Target, a NusG-like N-terminal domain-containing protein from Bacteroidales: MADSEEKNQVSWYAMRDFTRPNAKLPAYKLLAQEGLEVFTPMKEQLKIKNGKRIRENVPVLHDLLFVHGLRDDIDPIVTKTQTLQYRYKKGIQRTPITIVEKEMQRFIHVVRTSDRPKYYLPGELTPDMYGNQVRIVGGPLDTFDGKLLKLRGSKKKYLIVELKGLLSVGVEVSPEYITIE

Starting nanobody, numbered sequentially: QVQLQESGGGLVQAGGSLRLSCAASGRTFSNYPMGWYRQAPGKEREFVATIFSDGDTFYADSVKGRFTISRDNAKNTVYLQMNSLKPEDTAVYYCAASNIFGSLRLRNADDALYWGQGTQVTVSS

Co-folded model of the target and the binder:
Amino acid sequence: MADSEEKNQVSWYAMRDFTRPNAKLPAYKLLAQEGLEVFTPMKEQLKIKNGKRIRENVPVLHDLLFVHGLRDDIDPIVTKTQTLQYRYKKGIQRTPITIVEKEMQRFIHVVRTSDRPKYYLPGELTPDMYGNQVRIVGGPLDTFDGKLLKLRGSKKKYLIVELKGLLSVGVEVSPEYITIE
Amino acid sequence: QVQLQESGGGLVQAGGSLRLSCAASGRTFSNYPMGWYRQAPGKEREFVATIFSDGDTFYADSVKGRFTISRDNAKNTVYLQMNSLKPEDTAVYYCAASNIFGSLRLRNADDALYWGQGTQVTVSS
């Protein structure tokens, strides 16, 4: 009962950003400027400005991000920022969605170690798109497990790692590291 | 009021060694990727090395095998050990830190949120 007070625990919280895509201060920047650890999938976007090629890092998903911290540190920011909200679990009480530390660390590790991660929102991966359940033995993703993505006509193998109900990432894995379960 | 403060730069002969330090204050950076960049006169700032909270490291090809990045989380400090220095290593070296925004490995200077003031390294022939 005493441990139901979420404000006393550091957690990963799923958040929503309602700013427009070109806003000067999107939520991931705002929260990072406040000193909080933030995760949002990023991609490099190549632009030409004044005849020069400029590489710019932009969110893959403008409205989804994750913040790591105490409720006591995050809530004041949410209260004063009309464009920033928690994402809530469905149910009787409005309970912020949290991600277990280990699961978030695994997801970030996959993203960090992959050159070309591909992201999927809920509903973009249907059950018929999954292949075998596997475990990775060796290589950068040693000890990871998950389902392969079914691909037609490709020799490449992609492991799906999920943040349940929020976001999935597909990353290429060398077949030599794959153990079918 | 986050501050990154570099030290350890100076003049050294080719083949010599230097160790740079970057002390962070105002916030603990133990969870954050930290890195080093450098800028020679008339050139763009370039990536040198990155270290993640779990100890993983990445290096620019031009410094692999000669430079070693490390961190001491208890002191909130990151180090760059530079061995076998060459005149081409002459530059202002900047410490940088970022949170983990996504798939990037802090190899692009635009990924950094915090910068130090820089420390000059000069390698003479």
């Amino acid at each position: 009962m005493a441990d139901s007070e979420e404000k006393n625990q550091v957690s990963w919280y799923a958040m929503r950003d309602f700013t427009r895509p070109n806003a000067k201060l999107p939520a991931y920047k705002l929260l990072a400027q406040e000193g909080l650890e933030v995760f949002t999938p990023m991609k490099e976007q190549l632009k030409i400005k004044n005849g020069k090629r400029i590489r710019e890092n932009v969110p893959v998903l403008h409205d989804l991000l994750f913040v790591h911290g105490l409720r006591d540190d995050i809530d004041p920011i949410v209260t004063k920022t009309q464009t920033l909200q928690y994402r809530y679990k469905k149910g009787i009480q409005r309970t912020p969605i949290t991600i277990v530390e280990k699961e978030m660390q695994r997801f970030i590790h996959v993203v960090r170690t992959s050159d070309r991660p591909k992201y999927y929102l809920p509903g973009e991966l249907t059950p018929d798109m999954y292949g075998n359940q596997v475990r990775i033995v060796g290589g950068p993703l040693d000890t990871f497990d998950g389902k392969l993505l079914k691909l037609r006509g490709s020799k490449k193998k992609y492991l799906i790692v999920e943040l349940k109900g929020l976001l999935s990432v597909g990353v290429e894995v060398s077949p030599e590291y794959i153990t079918i379960e | 009021q986050v501050q990154l403060q570099e030290s350890g730069g100076g003049l050294v002969q080719a083949g010599g060694s230097l160790r740079l330090s970057c002390a962070a204050s105002g916030r603990t950076f133990s969870n954050y990727p930290m890195g080093w960049y450098r800028q020679a006169p008339g050139k763009e700032r370039e990536f040198v090395a990155t270290i993640f909270s779990d100890g993983d490291t990445f290096y620019a090809d031009s410094v692999k095998g000669r430079f070693t990045i490390s961190r001491d989380n208890a002191k909130n400090t990151v180090y760059l050990q530079m061995n076998s220095l060459k005149p081409e290593d002459t530059a202002v070296y900047y410490c940088a830190a970022s949170n983990i925004f996504g798939s990037l490995r802090l190899r692009n200077a635009d990924d950094a949120l915090y910068w130090g003031q820089g420390t000059q390294v000069t390698v003479s022939s």

All structures and outcomes here are predictions from modeled interfaces, not measurements.

## Positions 100 and 101

The binder's CDR3 takes two edits, isoleucine 100 to asparagine and phenylalanine 101 to leucine. Ile100 grazes target Val38, and Phe101 pairs backbones with target Thr40. In this variant, predicted binding is about as strong as in the starting design, which remains the working design. Asn100 hydrogen-bonds to the Thr40 backbone, while Leu101 pairs with Val38 and lies against target Trp12, Glu37, Phe39 and Ile108, for no net gain.

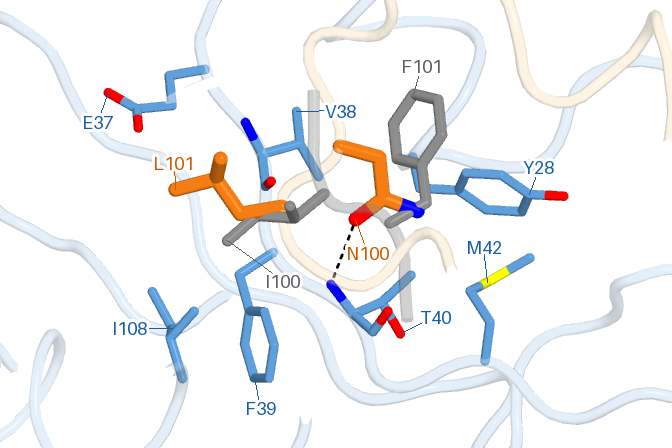
Phenylalanine 101 to leucine and isoleucine 100 to asparagine near target Val38 and Thr40, with the old binder overlaid on the new pose (old side chains gray, new orange, target blue). In every panel, a dashed line is a polar contact in that particular model; the text counts only contacts that most of the models share.

## Positions 52 and 99

The edits are phenylalanine 52 to tyrosine in CDR2 and asparagine 99 to aspartate in CDR3. The old residues rest against target Arg112 and Ala32, respectively. As modeled, the pair appears to impair binding and is dropped. No reliable pose emerges, so contacts cannot explain the loss.

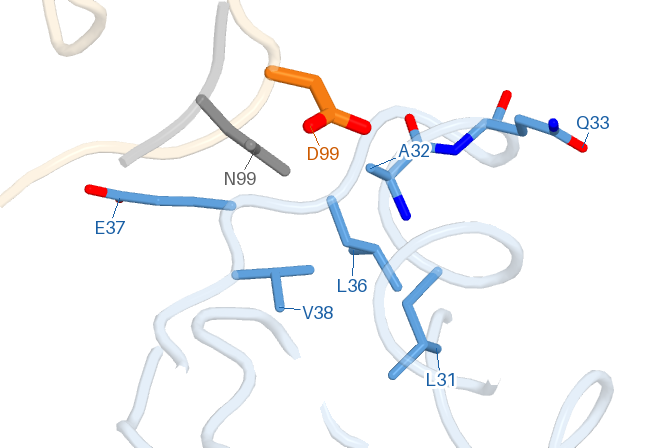
Asparagine 99 to aspartate, laid onto the earlier pose near target Ala32 and Glu37.

## Positions 105 and 114

This variant changes arginine 105 to serine and tyrosine 114 to leucine in CDR3. Arg105 forms a salt bridge with target Asp115 and hydrogen-bonds to the target backbone at Arg112 and Thr113; Tyr114 skims target Ala32 and Gly35. The predicted interaction suffers, and neither edit stays. Losing the arginine's polar contacts may be responsible, but the pose is too uncertain to tell.

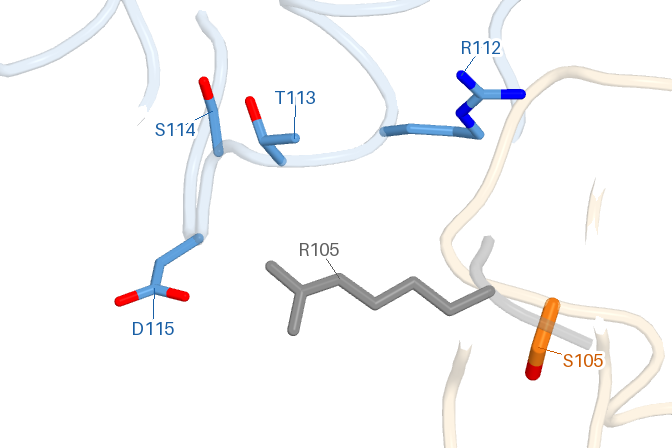
Arginine 105 to serine beside target Arg112, Thr113 and Asp115.

## Positions 31 and 101

Asparagine 31 to arginine, in CDR1, accompanies phenylalanine 101 to leucine. Asn31 only brushes target Glu37, and Phe101 pairs backbones with target Thr40. Judged against the working design, the edits confer improved predicted binding, and both are carried forward.

Arg31 forms a salt bridge with Glu37. Leu101 settles against target Trp12 and Ile108 and pairs backbones with Val38, while binder Arg105 loses its bridge to Asp115. Since the leucine brings no gain alongside Asn100, the new charge pair is the likelier cause, though neither edit is tested alone.

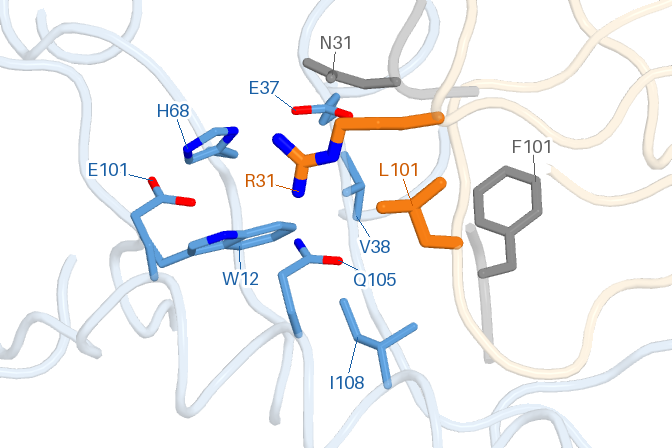
Phenylalanine 101 to leucine and asparagine 31 to arginine, with target Trp12, Glu37 and Ile108.

## Positions 54 and 99

The edits are aspartate 54 to phenylalanine, in CDR2, and asparagine 99 to aspartate. Asp54 forms a salt bridge with target Arg112, and Asn99 now hydrogen-bonds to the target backbone at Ala32, Leu36 and Val38. In this variant, predicted binding is far weaker, so the working design stands. There is no dependable pose, but both edits plausibly cost something: phenylalanine cannot form the salt bridge, and aspartate lacks the amide's hydrogen-bond donor.

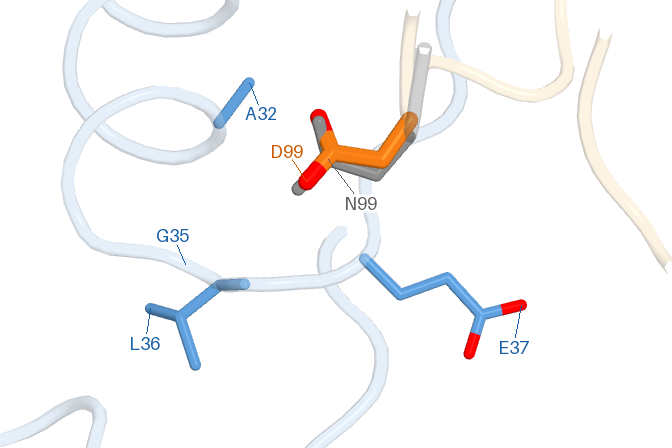
Asparagine 99 to aspartate near target Ala32 and Leu36.

## Positions 99, 101 and 103

This variant combines asparagine 99 to phenylalanine, leucine 101 to arginine and serine 103 to asparagine. On the target, Asn99 bonds to Ala32, Leu36 and Val38, Leu101 meets Trp12, Ile108 and Val38, and Ser103 bonds to the Met42 backbone. The modeled combination appears to impair binding severely and is discarded. No trustworthy pose results; lost hydrogen bonds and a charge at a hydrophobic patch are possible causes.

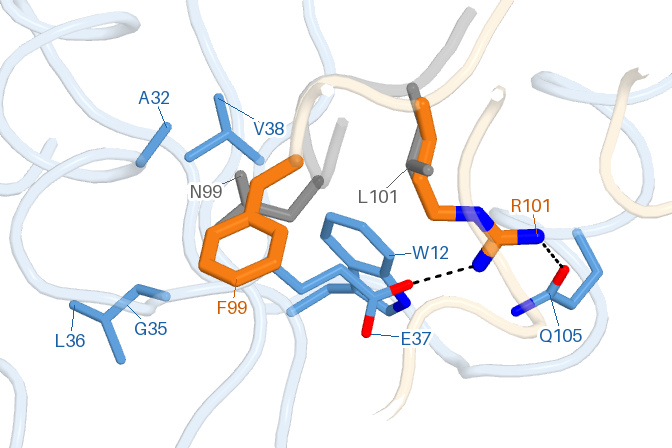
Leucine 101 to arginine and asparagine 99 to phenylalanine, with target Trp12, Ala32 and Val38.

## Positions 31, 52 and 104

The edits are arginine 31 to serine, phenylalanine 52 to glutamate and, in CDR3, leucine 104 to valine. Arg31 bridges to target Glu37, Phe52 leans on target Arg112, and Leu104 on target Met42. The computed interaction suffers, and none is kept. Ser31 and Glu52 hardly reach the old partners, while Val104 and binder Ser53 pick up Arg112. These additions apparently fail to replace the lost salt bridge and packing.

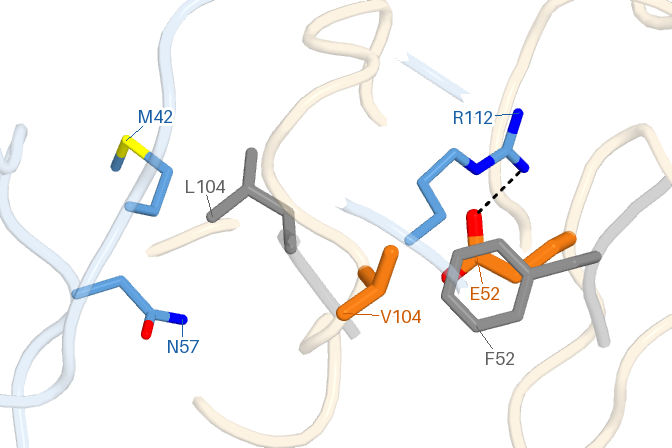
Leucine 104 to valine and phenylalanine 52 to glutamate, with target Met42, Asn57 and Arg112.

## Positions 31, 104 and 105

Arginine 31 to asparagine comes with leucine 104 to glycine and arginine 105 to glycine. Arg31 pairs with target Glu37, Leu104 touches target Met42, and Arg105 just reaches target Asn57. Judged against the working design, these edits confer diminished predicted binding and are set aside. The salt bridge disappears and the glycines make little contact, although binder Asp56 gains target His109 and Leu101 gains target Phe39. A floppier loop may add to the cost.

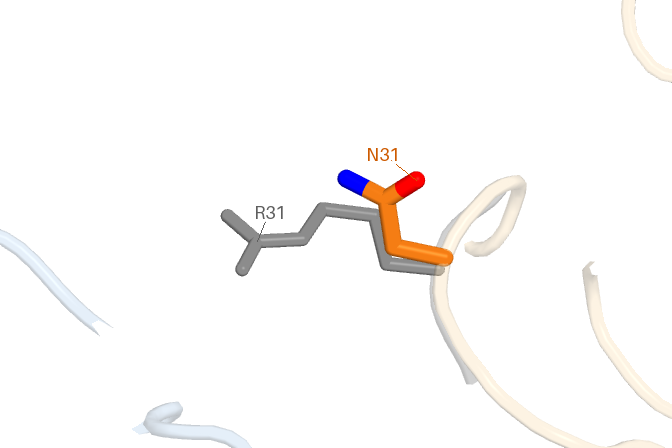
Arginine 31 to asparagine, with the old binder overlaid on the new pose and no target residue near enough to draw.

## Positions 27, 99 and 108

This variant changes arginine 27 to leucine in CDR1, and asparagine 99 to methionine and asparagine 108 to tyrosine in CDR3. The old residues all hydrogen-bond to target backbone: Arg27 at Gly35, Asn99 at Ala32, Leu36 and Val38, and Asn108 at Arg55. Predicted binding is stronger here, and this becomes the working design.

The pose shifts. Met99 lies on the target helix at Lys29 and Ala32, while Tyr108 hydrogen-bonds to target Glu44 and covers the strand from Arg55 to Asn57. Leu27 makes no lasting contact. Binder Ile100 moves to target Glu37 and Val38, and Arg31 trades its salt bridge for the Gly35 backbone. Broader packing at 99 and 108 probably helps, but the credit cannot be divided.

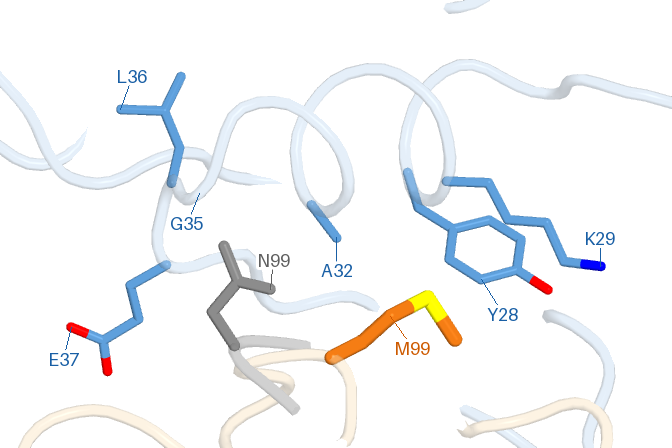
Asparagine 99 to methionine beside target Lys29 and Ala32.

## Positions 27 and 113

The edits are leucine 27 to arginine and, in CDR3, leucine 113 to valine. Leu27 has no stable partner, and Leu113 rests on target Gln33. In the model, the pair appears to impair binding greatly, and neither stays. Arg27 regains target Gly35, Val113 moves to target Ala32, and the shifted pose separates Met99 from target Lys29 and Ile100 from target Glu37. Arg31 recovers its salt bridge, suggesting that this bridge matters less than how CDR3 sits.

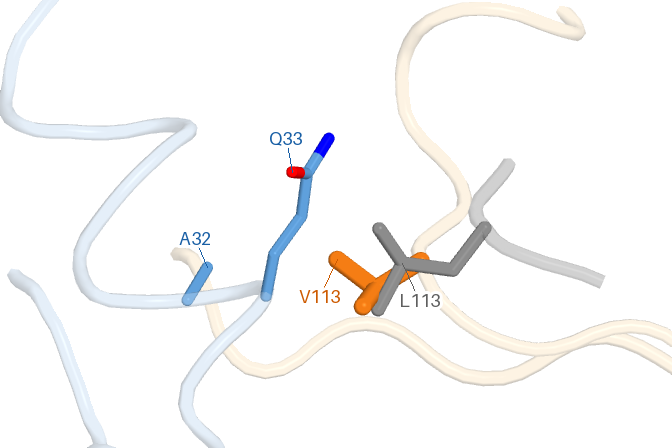
Leucine 113 to valine beside target Ala32 and Gln33.

## Positions 100, 104 and 108

This variant carries isoleucine 100 to tyrosine, leucine 104 to tyrosine and tyrosine 108 to arginine. On the target, Ile100 meets Glu37 and Val38, Leu104 meets Met42 and Asn57, and Tyr108 spans Glu44 and Arg55 to Asn57. The predicted interaction suffers badly, so the edits are dropped. Without a credible pose, crowding by the new rings and loss of the ring at 108 remain guesses.

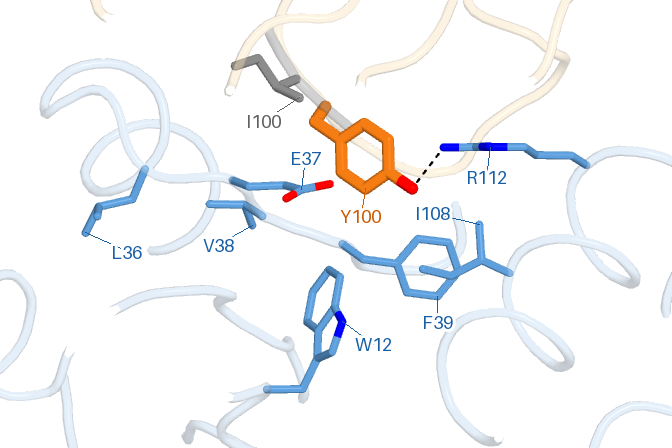
Isoleucine 100 to tyrosine near target Glu37, Val38 and Phe39.

## Positions 108 and 111

The edits are tyrosine 108 to histidine and aspartate 111 to asparagine, both in CDR3. Tyr108 bonds to target Glu44 and covers the adjacent strand, where Asp111 bonds to Asn57. Against the working design, they confer greatly diminished predicted binding and are not kept. His108 retains only target Arg55, and Asn111 scarcely reaches Asn57. The pose shifts, breaking salt bridges from binder framework Glu44 to target Lys52 and from binder Asp110 to target Lys29. The original pair seems to anchor the surrounding contacts.

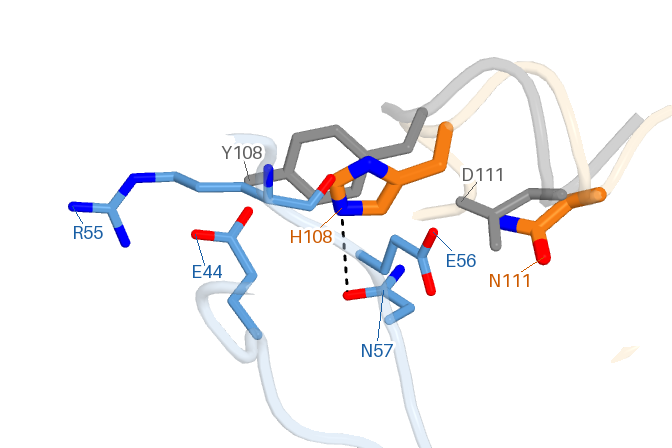
Tyrosine 108 to histidine and aspartate 111 to asparagine, with target Glu44, Arg55 and Asn57.

## Positions 108 and 114

Tyrosine 108 to glutamine is paired with tyrosine 114 to histidine. Tyr108 holds target Glu44 and Arg55 to Asn57, whereas Tyr114 has no consistent contact. In this variant, predicted binding is far weaker than in the working design, which stands. The pose is unresolved, though losing the ring at 108 is the more obvious suspect.

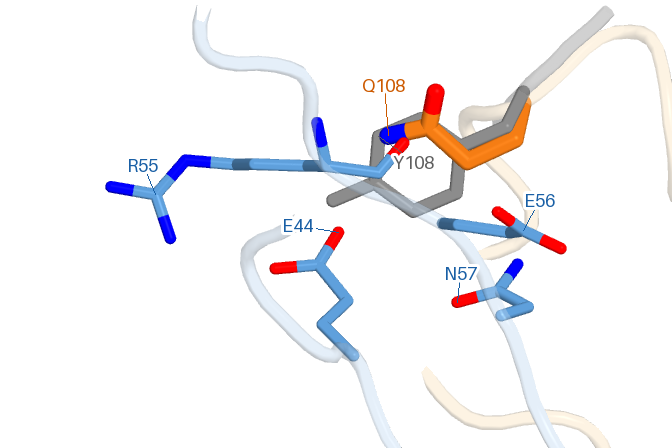
Tyrosine 108 to glutamine beside target Glu44 and Arg55 to Asn57.

## Positions 103, 108 and 111

The edits are serine 103 to aspartate, tyrosine 108 to glutamine and aspartate 111 to lysine. On the target, Ser103 engages Phe39 and the Thr40 backbone, Tyr108 the patch around Glu44, and Asp111 bonds to Asn57. As modeled, the set appears to leave binding roughly unaffected, and the working design is retained. The pose is different: Asp103 touches Asn57, Gln108 bonds to target His109 and Arg112, and Lys111 has no steady partner. The tie therefore says little about tolerance for these edits in the working pose.

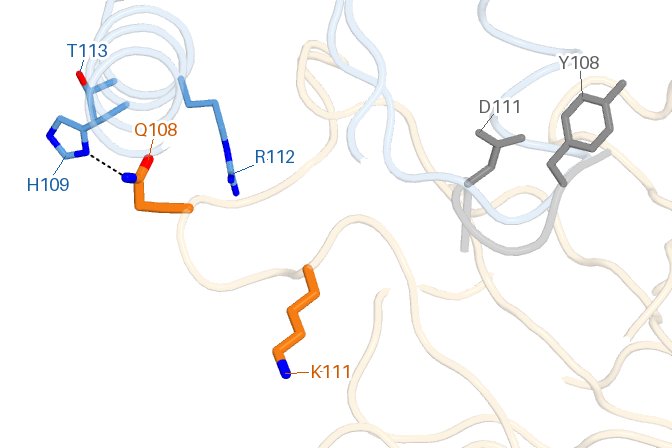
Tyrosine 108 to glutamine and aspartate 111 to lysine, with target His109 and Arg112 and the old binder overlaid on the new pose.

## Positions 52 and 102

This variant changes phenylalanine 52 to arginine and, in CDR3, glycine 102 to serine. Phe52 lies against target Arg112, and Gly102 pairs backbones with target Val38. The predicted interaction benefits, and both edits join the working design.

Ser102 keeps the pairing, hydrogen-bonds to target Glu37 and, through its backbone, Arg112, and fits against target Phe39 and Ile108. Arg52 stays against Arg112 despite their like charges. Binder Arg107 gains a salt bridge to target Glu44, while Arg105 loses one it had regained with Asp115. The serine's added contacts offer the readier explanation, but its effect is not isolated.

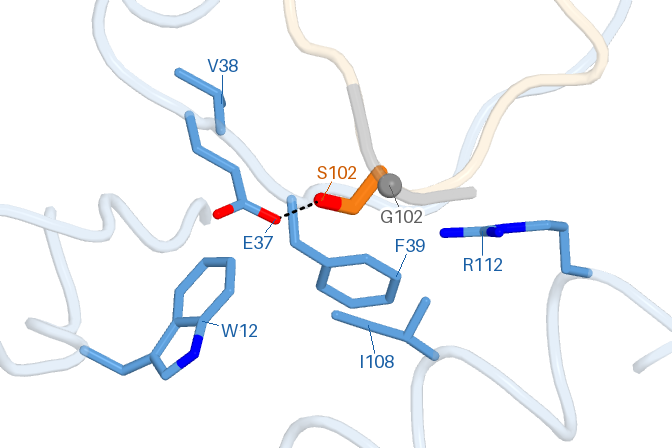
Glycine 102 to serine among target Glu37, Phe39, Ile108 and Arg112.

## Positions 33, 103 and 113

The edits are proline 33 to aspartate in CDR1, serine 103 to aspartate and leucine 113 to valine. Pro33 has no regular contact, Ser103 meets target Phe39 and Thr40, and Leu113 meets target Gln33. Judged against the working design, they confer diminished predicted binding and are dropped. In a shifted pose, Asp33 bridges to target Arg112 as binder Asp54 lets go. Asp103 moves to target Met42, Val111 and Pro117, Val113 adds Ala32, and Ile100 leaves Glu37. The likely result is one salt bridge traded for another, with CDR3 displaced.

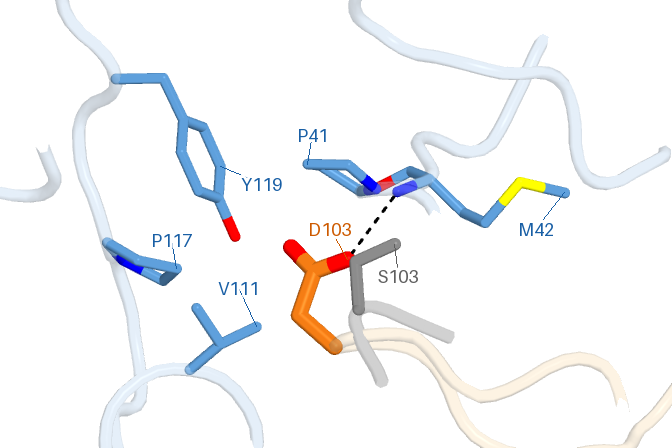
Serine 103 to aspartate near target Met42, Val111 and Pro117, with the old binder overlaid on the new pose.

## Positions 33 and 99

Proline 33 to aspartate now comes with methionine 99 to asparagine. Pro33 lacks a steady partner, and Met99 lies on target Lys29 and Ala32. In this variant, predicted binding is far weaker, and neither edit is kept. Asn99 recovers its backbone hydrogen bonds, but the pose shifts, Ile100 leaves target Glu37, and Asp33 again replaces Asp54 at target Arg112. The larger loss hints that methionine suits this pose better than asparagine.

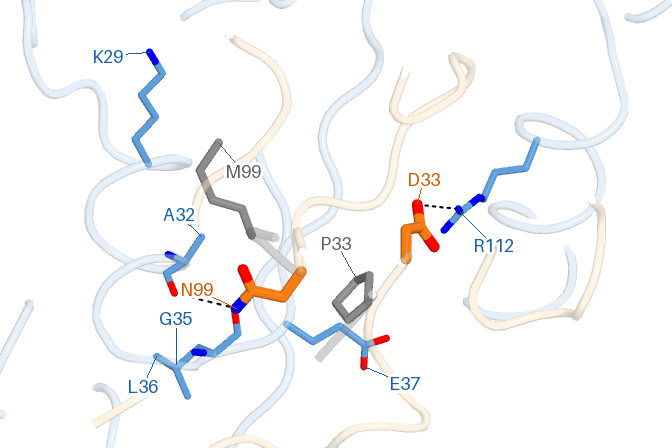
Methionine 99 to asparagine and proline 33 to aspartate, with target Lys29, Ala32 and Arg112.

## The final design and what the target favors

The best design overall is the variant that adds Arg52 and Ser102: QVQLQESGGGLVQAGGSLRLSCAASGLTFSRYPMGWYRQAPGKEREFVATIRSDGDTFYADSVKGRFTISRDNAKNTVYLQMNSLKPEDTAVYYCAASMILSSLRLRYADDALYWGQGTQVTVSS

It also carries Leu27, Arg31, Met99, Leu101 and Tyr108. Its predicted binding is far better than the starting design's, with moderate confidence in the modeled interface.

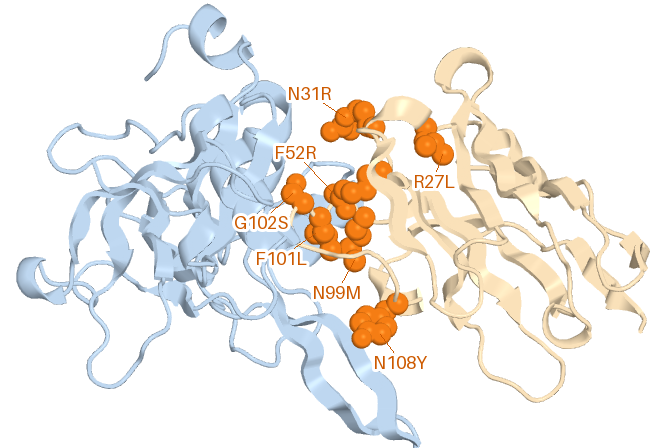
The final complex, with the target pale blue, the binder pale orange and side chains that differ from the start as orange spheres.

The predictions favor a CDR3 that runs along target residues 37 to 42, with Ile100 and Ser102 pairing backbones with Val38. They favor small hydroxyl side chains at binder positions 102 and 103 and aliphatic ones at 100, 101 and 104. On one side, hydrophobic Met99 and Leu113 rest on the target helix, where Asp110 bridges to Lys29. On the other, Tyr108 and Asp111 hold target Glu44 and the strand around Asn57. In CDR2, acidic residues at 54 and 56 meet target Arg112. Arginine is favored at binder position 31, even without its salt bridge.

Because the edits come in groups, each preference is an inference. In this pose, the predictions argue against aspartate or phenylalanine at 99, shortening the leucines at 104 or 113, replacing Tyr108, and adding an acid at 33 that competes with Asp54 for the target's Arg112.